Student: The target is a FeoA-like domain protein from Bacteroidota, of a family associated with ferrous iron transport: MSVADAKTIRLSELPTGTRAVIKEHEQTDFKLTLMEMGCIPGEPVWIEMIAPMGDPMAIQIAGYYLSIRKQDAESIWVEVTPNYPNP

The starting binder is a nanobody: QVQLVESGGGLVQAGGSLRLSCAASGYTGSILPVGWFRQAPGKEREGVAAMNSRSGGTLYADSVKGRFTISRDKGKNTVYLQMDSLKPEDTATYYCAARLRGSSTRGFGQWGQGTQVTVSS

With each chain numbered sequentially, where do they meet?

Tutor: The structures and binding outcomes here are all computed predictions, not measurements. The binder's P33, A50 and L59 gather around target I40, with L59 also reaching target M35. Binder F37 and F108 lie against target E36. Among the polar links, binder D62 forms a salt bridge with target K31.

Student: What does N52Q do in the binder's CDR2?

Tutor: It is predicted to be deleterious. N52 rests on target I40 and hydrogen-bonds to target E43, whereas the mutant has no reliable placement. Glutamine keeps the amide but adds a methylene, so reach probably matters. The starting design remains the incumbent, the best so far.

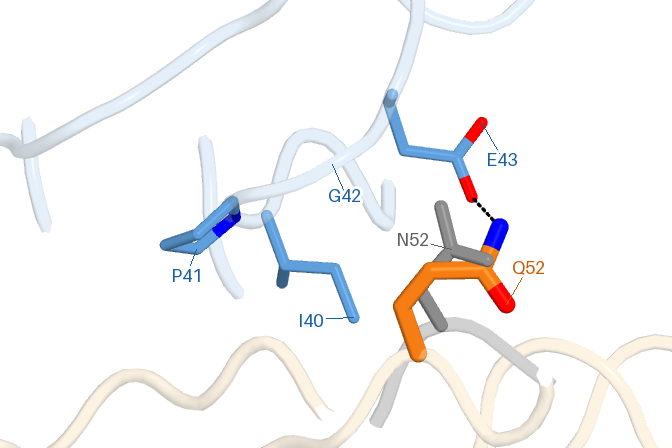
N52Q is shown with the old side chain gray, the new one orange, and target I40, P41, G42 and E43 blue. These views use one predicted model apiece and draw its polar contacts as dashes; some don't hold up in repeat predictions, and the text doesn't count them.

Student: What about G107E with F108P in CDR3?

Tutor: The predicted effect is negative. G107 grazes target E36, M37 and Y64, and F108 lies against target E36 and G38. No convincing complex emerges for the mutant. An acid near E36 or the missing ring could be responsible, but the pair does not separate them.

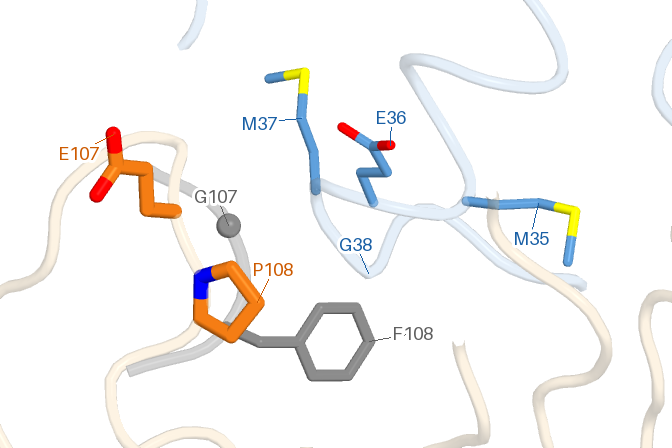
G107E and F108P are overlaid on the incumbent's pose beside target E36, M37 and G38.

Student: And L59F in CDR2?

Tutor: That substitution is predicted to be beneficial and is carried forward. Leucine touches target H25, K31, M35, I40 and P41, of which phenylalanine keeps K31, M35 and I40. Binder N52 gains a hydrogen bond to the target's G42 backbone, while binder F37 leaves target E36. This mixed exchange does not clearly explain the gain.

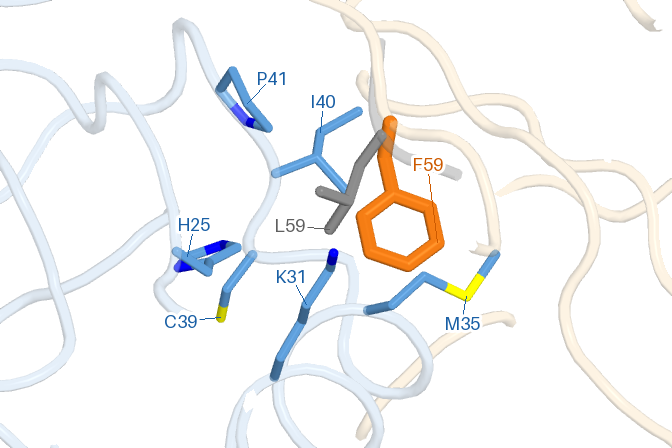
L59F is shown with target H25, K31, M35, I40 and P41.

Student: How does A50T fare with F59Y?

Tutor: The pair is predicted to be strongly deleterious. A50 sits against target I40 and F59 against target K31, M35 and I40, but the mutant cannot be placed with confidence. Both substitutions bring a hydroxyl to a largely nonpolar patch, where either might be costly to bury.

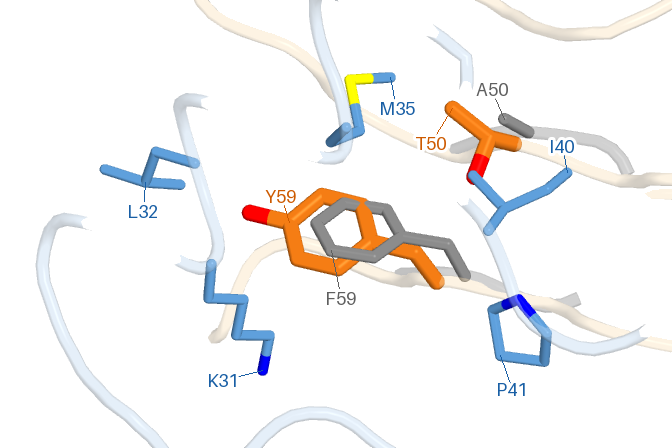
A50T and F59Y are overlaid on the incumbent's pose near target K31, M35 and I40.

Student: Suppose F59Y comes with N52K instead?

Tutor: Again the predicted effect is strongly negative, with no dependable binding mode. N52 hydrogen-bonds to target E43 and the G42 backbone, a geometry that lysine may not match despite its complementary charge. Tyrosine is common to both mutants but is never tested alone.

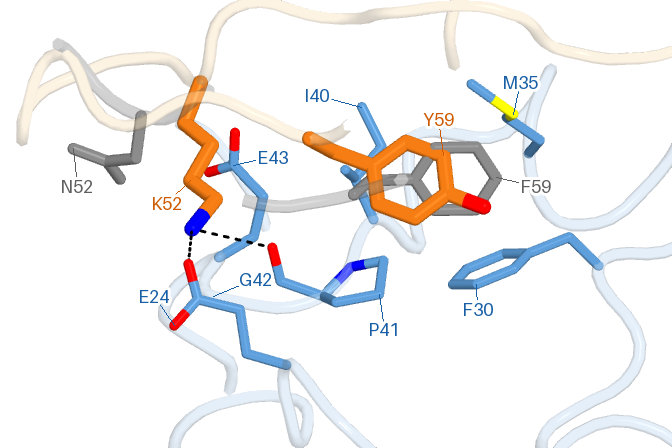
N52K and F59Y appear with target M35, I40, G42 and E43.

Student: What happens with F108K?

Tutor: It is predicted to be strongly deleterious. The ring lies against target E36 and G38, and with lysine the complex becomes uncertain. Glycine leaves the target's backbone exposed, which plausibly suits a flat ring better than a flexible cation, even with an acid nearby.

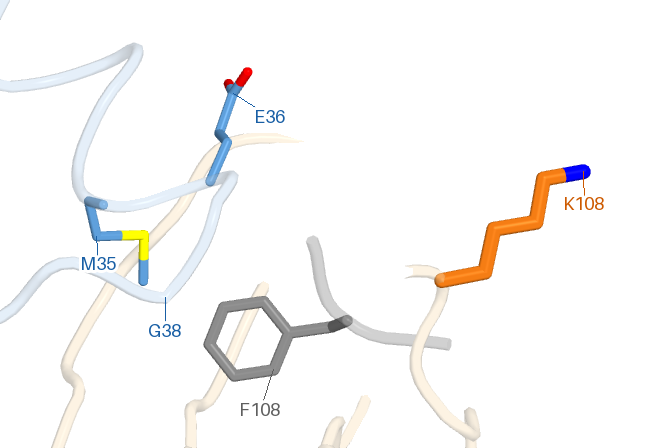
F108K is overlaid on the incumbent's pose beside target M35, E36 and G38.

Student: And L32T with P33G in the binder's CDR1?

Tutor: The predicted effect is positive, and both join the incumbent. Binder L32 has no stable contact, while threonine brushes target E43. P33 rests on target G38 and I40, while glycine only skims I40. Elsewhere, binder F37 regains target E36, binder A50 reaches target M35, and binder F59 loses target I40. Binder N52 shifts its backbone partner from target G42 to P41. The interface may be resettling around a smaller loop surface, though neither substitution can be credited alone.

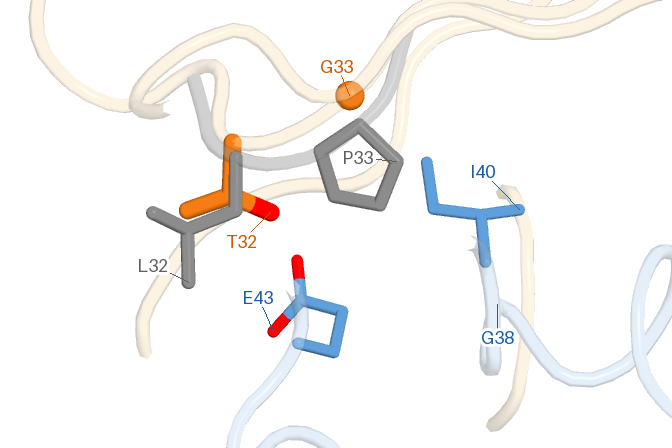
L32T and P33G are shown with target G38, I40 and E43.

Student: What does R99P do in CDR3?

Tutor: It has a strongly negative predicted effect. R99 forms a salt bridge with target E43, hydrogen-bonds to the target's A62 backbone and leans on its G38 and Y64. Proline offers neither the charge nor the hydrogen-bond donors, which may be why the mutant finds no clear pose.

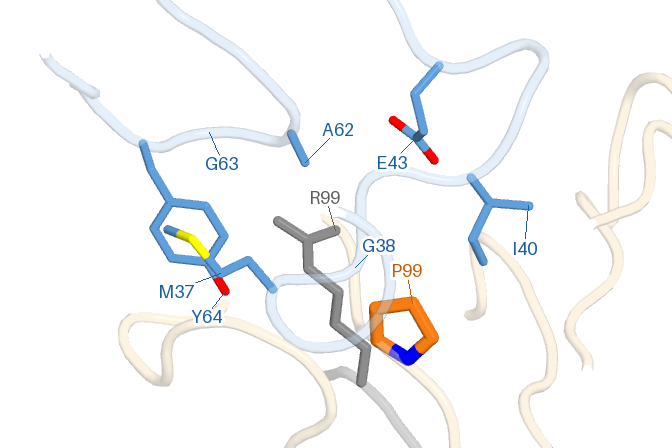
R99P is shown with target G38, E43, A62 and Y64.

Student: How about F59Q together with R99G?

Tutor: This mutant is predicted to be strongly deleterious, and its placement is unresolved. It gives up both the ring against target K31, L32 and M35 and the arginine's polar network. Either loss could matter.

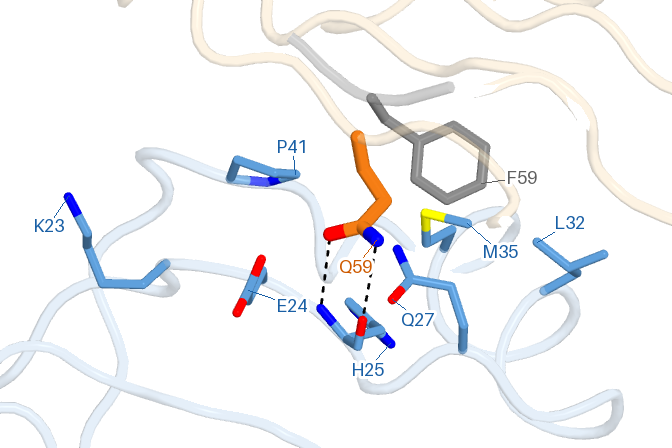
F59Q appears with target H25, L32, M35 and P41.

Student: And A50F in CDR2?

Tutor: The predicted effect is strongly negative. Alanine's methyl group already meets target M35 and I40, and phenylalanine yields no trustworthy complex. A rigid ring probably does not fit that space.

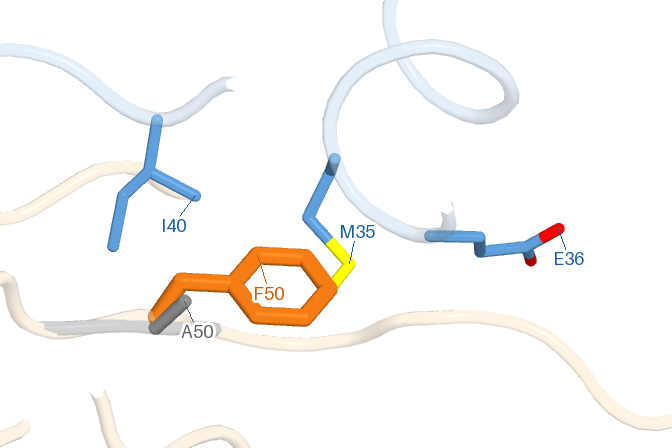
A50F is overlaid on the incumbent's pose near target M35, E36 and I40.

Student: What if F59L restores the original leucine?

Tutor: The reversion is predicted to be beneficial and is kept. Phenylalanine touches target K31, L32 and M35, and leucine trades L32 for target H25 and P41. Binder S55 gains a hydrogen bond to the P41 backbone, although binder F37 and A50 lose target M35. The earlier comparison favors phenylalanine, but CDR1 has changed since then, so the preference at 59 seems to depend on that loop.

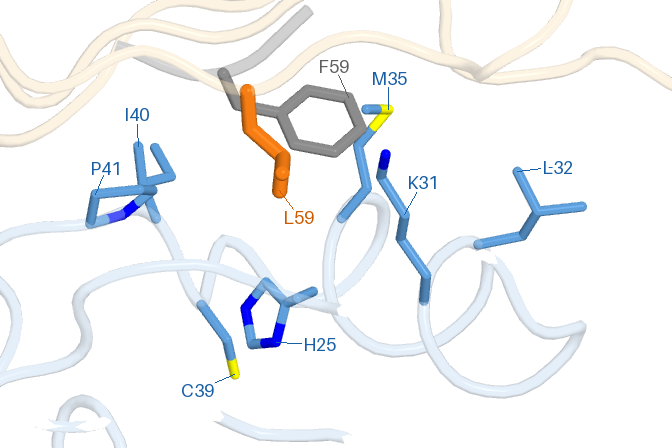
F59L is shown with target H25, K31, L32, M35 and P41.

Student: What about L59W?

Tutor: It is predicted to be deleterious, so leucine stays. Tryptophan keeps target K31 and M35 and adds target L32, but leaves H25 and P41. Binder F37 and F108 both reach target M35. However, the hydrogen bonds from binder S55 to the target's P41 backbone and from the binder's Y60 backbone to target K31 disappear. The added packing apparently does not repay those losses.

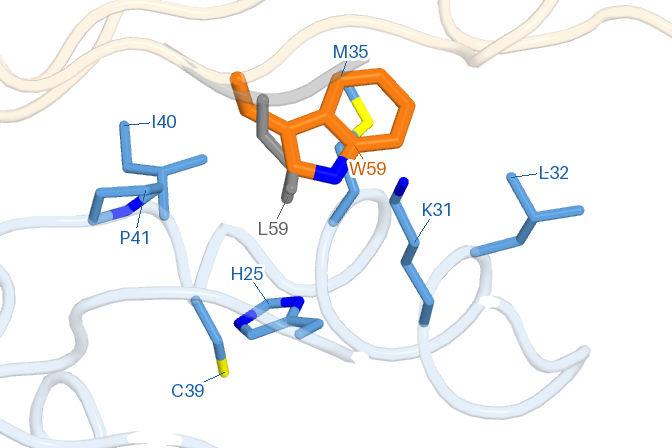
L59W appears among target H25, K31, L32, M35 and P41.

Student: How does A50L fare?

Tutor: Its predicted effect is positive, and it enters the incumbent. Alanine now touches only target I40, whereas leucine spans target M35 and I40. The longer aliphatic chain probably fills the space beside these hydrophobic residues.

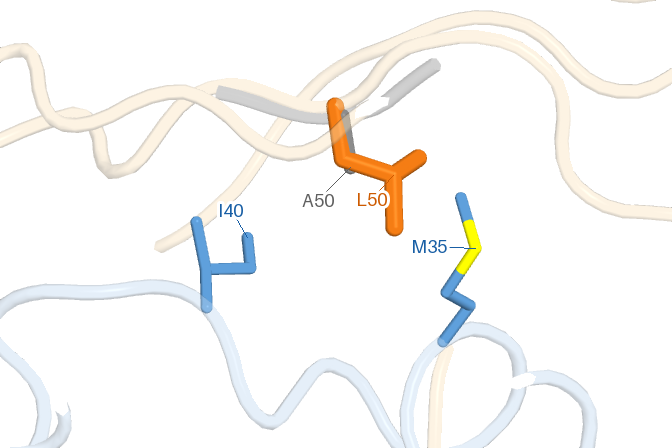
A50L is shown with target M35 and I40.

Student: And F108G?

Tutor: That is predicted to be strongly deleterious. Glycine removes the ring that covers target E36 and G38, and no reliable pose remains. Since it adds no charge, this suggests that losing the ring is also much of the trouble with lysine.

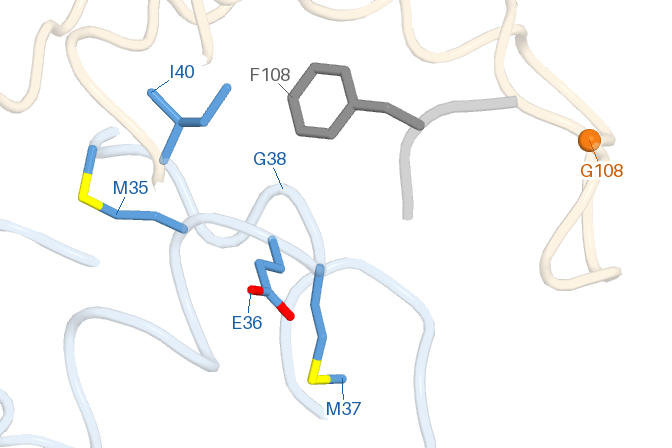
F108G is overlaid on the incumbent's pose beside target E36, M37 and G38.

Student: What does L50F do?

Tutor: The predicted effect is strongly negative. Leucine's contacts with target M35 and I40 give way to an uncertain complex. Phenylalanine fares badly here in both backgrounds, so shape seems to count as well as hydrophobicity.

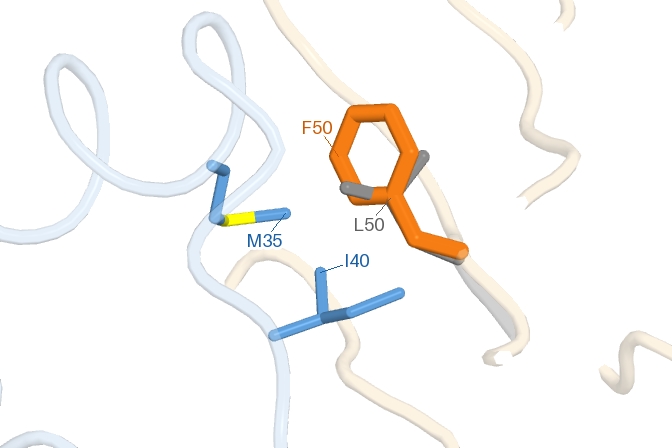
L50F appears beside target M35 and I40.

Student: What about R99Y?

Tutor: It is predicted to be strongly deleterious, leaving the binder without a settled position. In the incumbent, R99 pairs with target E43, hydrogen-bonds to the target's A62 backbone, and both rests on and hydrogen-bonds to target Y64. Tyrosine can pack and donate a hydrogen bond, but presumably cannot replace a charged group that serves several partners at once.

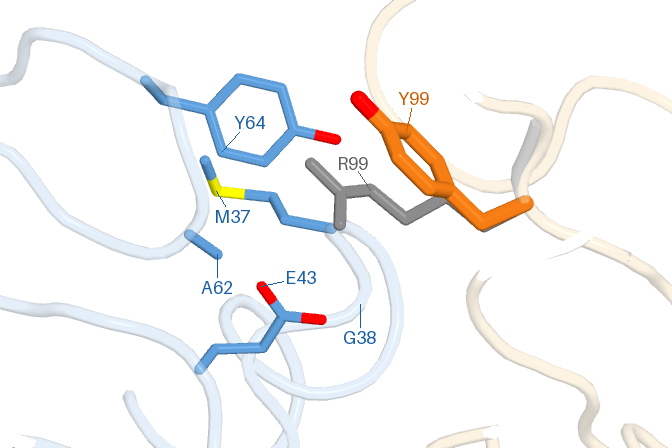
R99Y is overlaid on the incumbent's pose near target E43, A62 and Y64.

Student: And L50Q?

Tutor: Here too the predicted effect is strongly negative, with no credible pose. Glutamine is close to leucine in size but would set a polar amide against target M35 and I40. That points to a need for nonpolar contact.

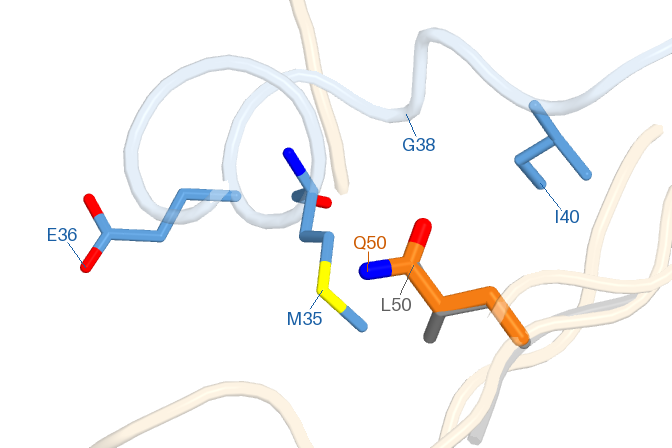
L50Q is overlaid on the incumbent's pose next to target M35 and I40.

Student: How does L50A do with R99F?

Tutor: The pair is predicted to be strongly deleterious, and its binding mode is unclear. It shortens the side chain on target M35 and I40 and removes the arginine's bonds to target E43, A62 and Y64. Earlier incumbents accommodate alanine at 50, making R99F the likelier main cause, though it is not isolated.

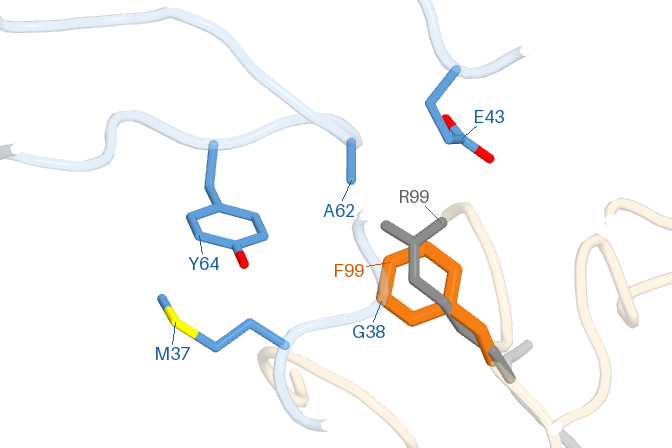
R99F is shown with target E43, A62 and Y64.

Student: Which design is best overall?

Tutor: The incumbent carrying L32T, P33G and A50L, with leucine restored at 59. It is predicted to bind far better than the start, and its interface is modelled with confidence: QVQLVESGGGLVQAGGSLRLSCAASGYTGSITGVGWFRQAPGKEREGVALMNSRSGGTLYADSVKGRFTISRDKGKNTVYLQMDSLKPEDTATYYCAARLRGSSTRGFGQWGQGTQVTVSS

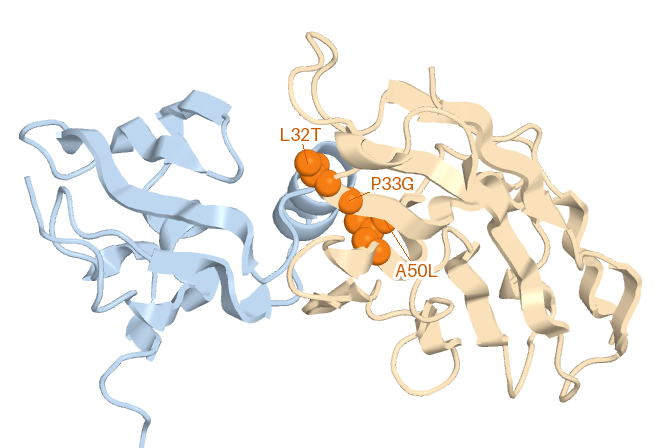
The whole complex shows the target in pale blue and the binder in pale orange, with the side chains changed from the start as orange spheres.

Student: So what does this target want from a binder?

Tutor: The predictions favor aliphatic packing on target M35 and I40, supplied by binder leucines at 50 and 59. They favor arginine at binder 99 for target E43, A62 and Y64, and phenylalanine at binder 108 over target E36 and G38. Around these, binder N52 hydrogen-bonds to target E43 and, with binder S55, to the target's P41 backbone. Binder D62 and the Y60 backbone hold target K31, though neither is varied. In the binder's CDR1, T32 and G33 are favored as a pair.

The predictions disfavor phenylalanine or glutamine at binder 50, tryptophan at 59, lengthening N52, and every tested replacement of R99 or F108. The choice between leucine and phenylalanine at 59 is worth revisiting whenever CDR1 changes.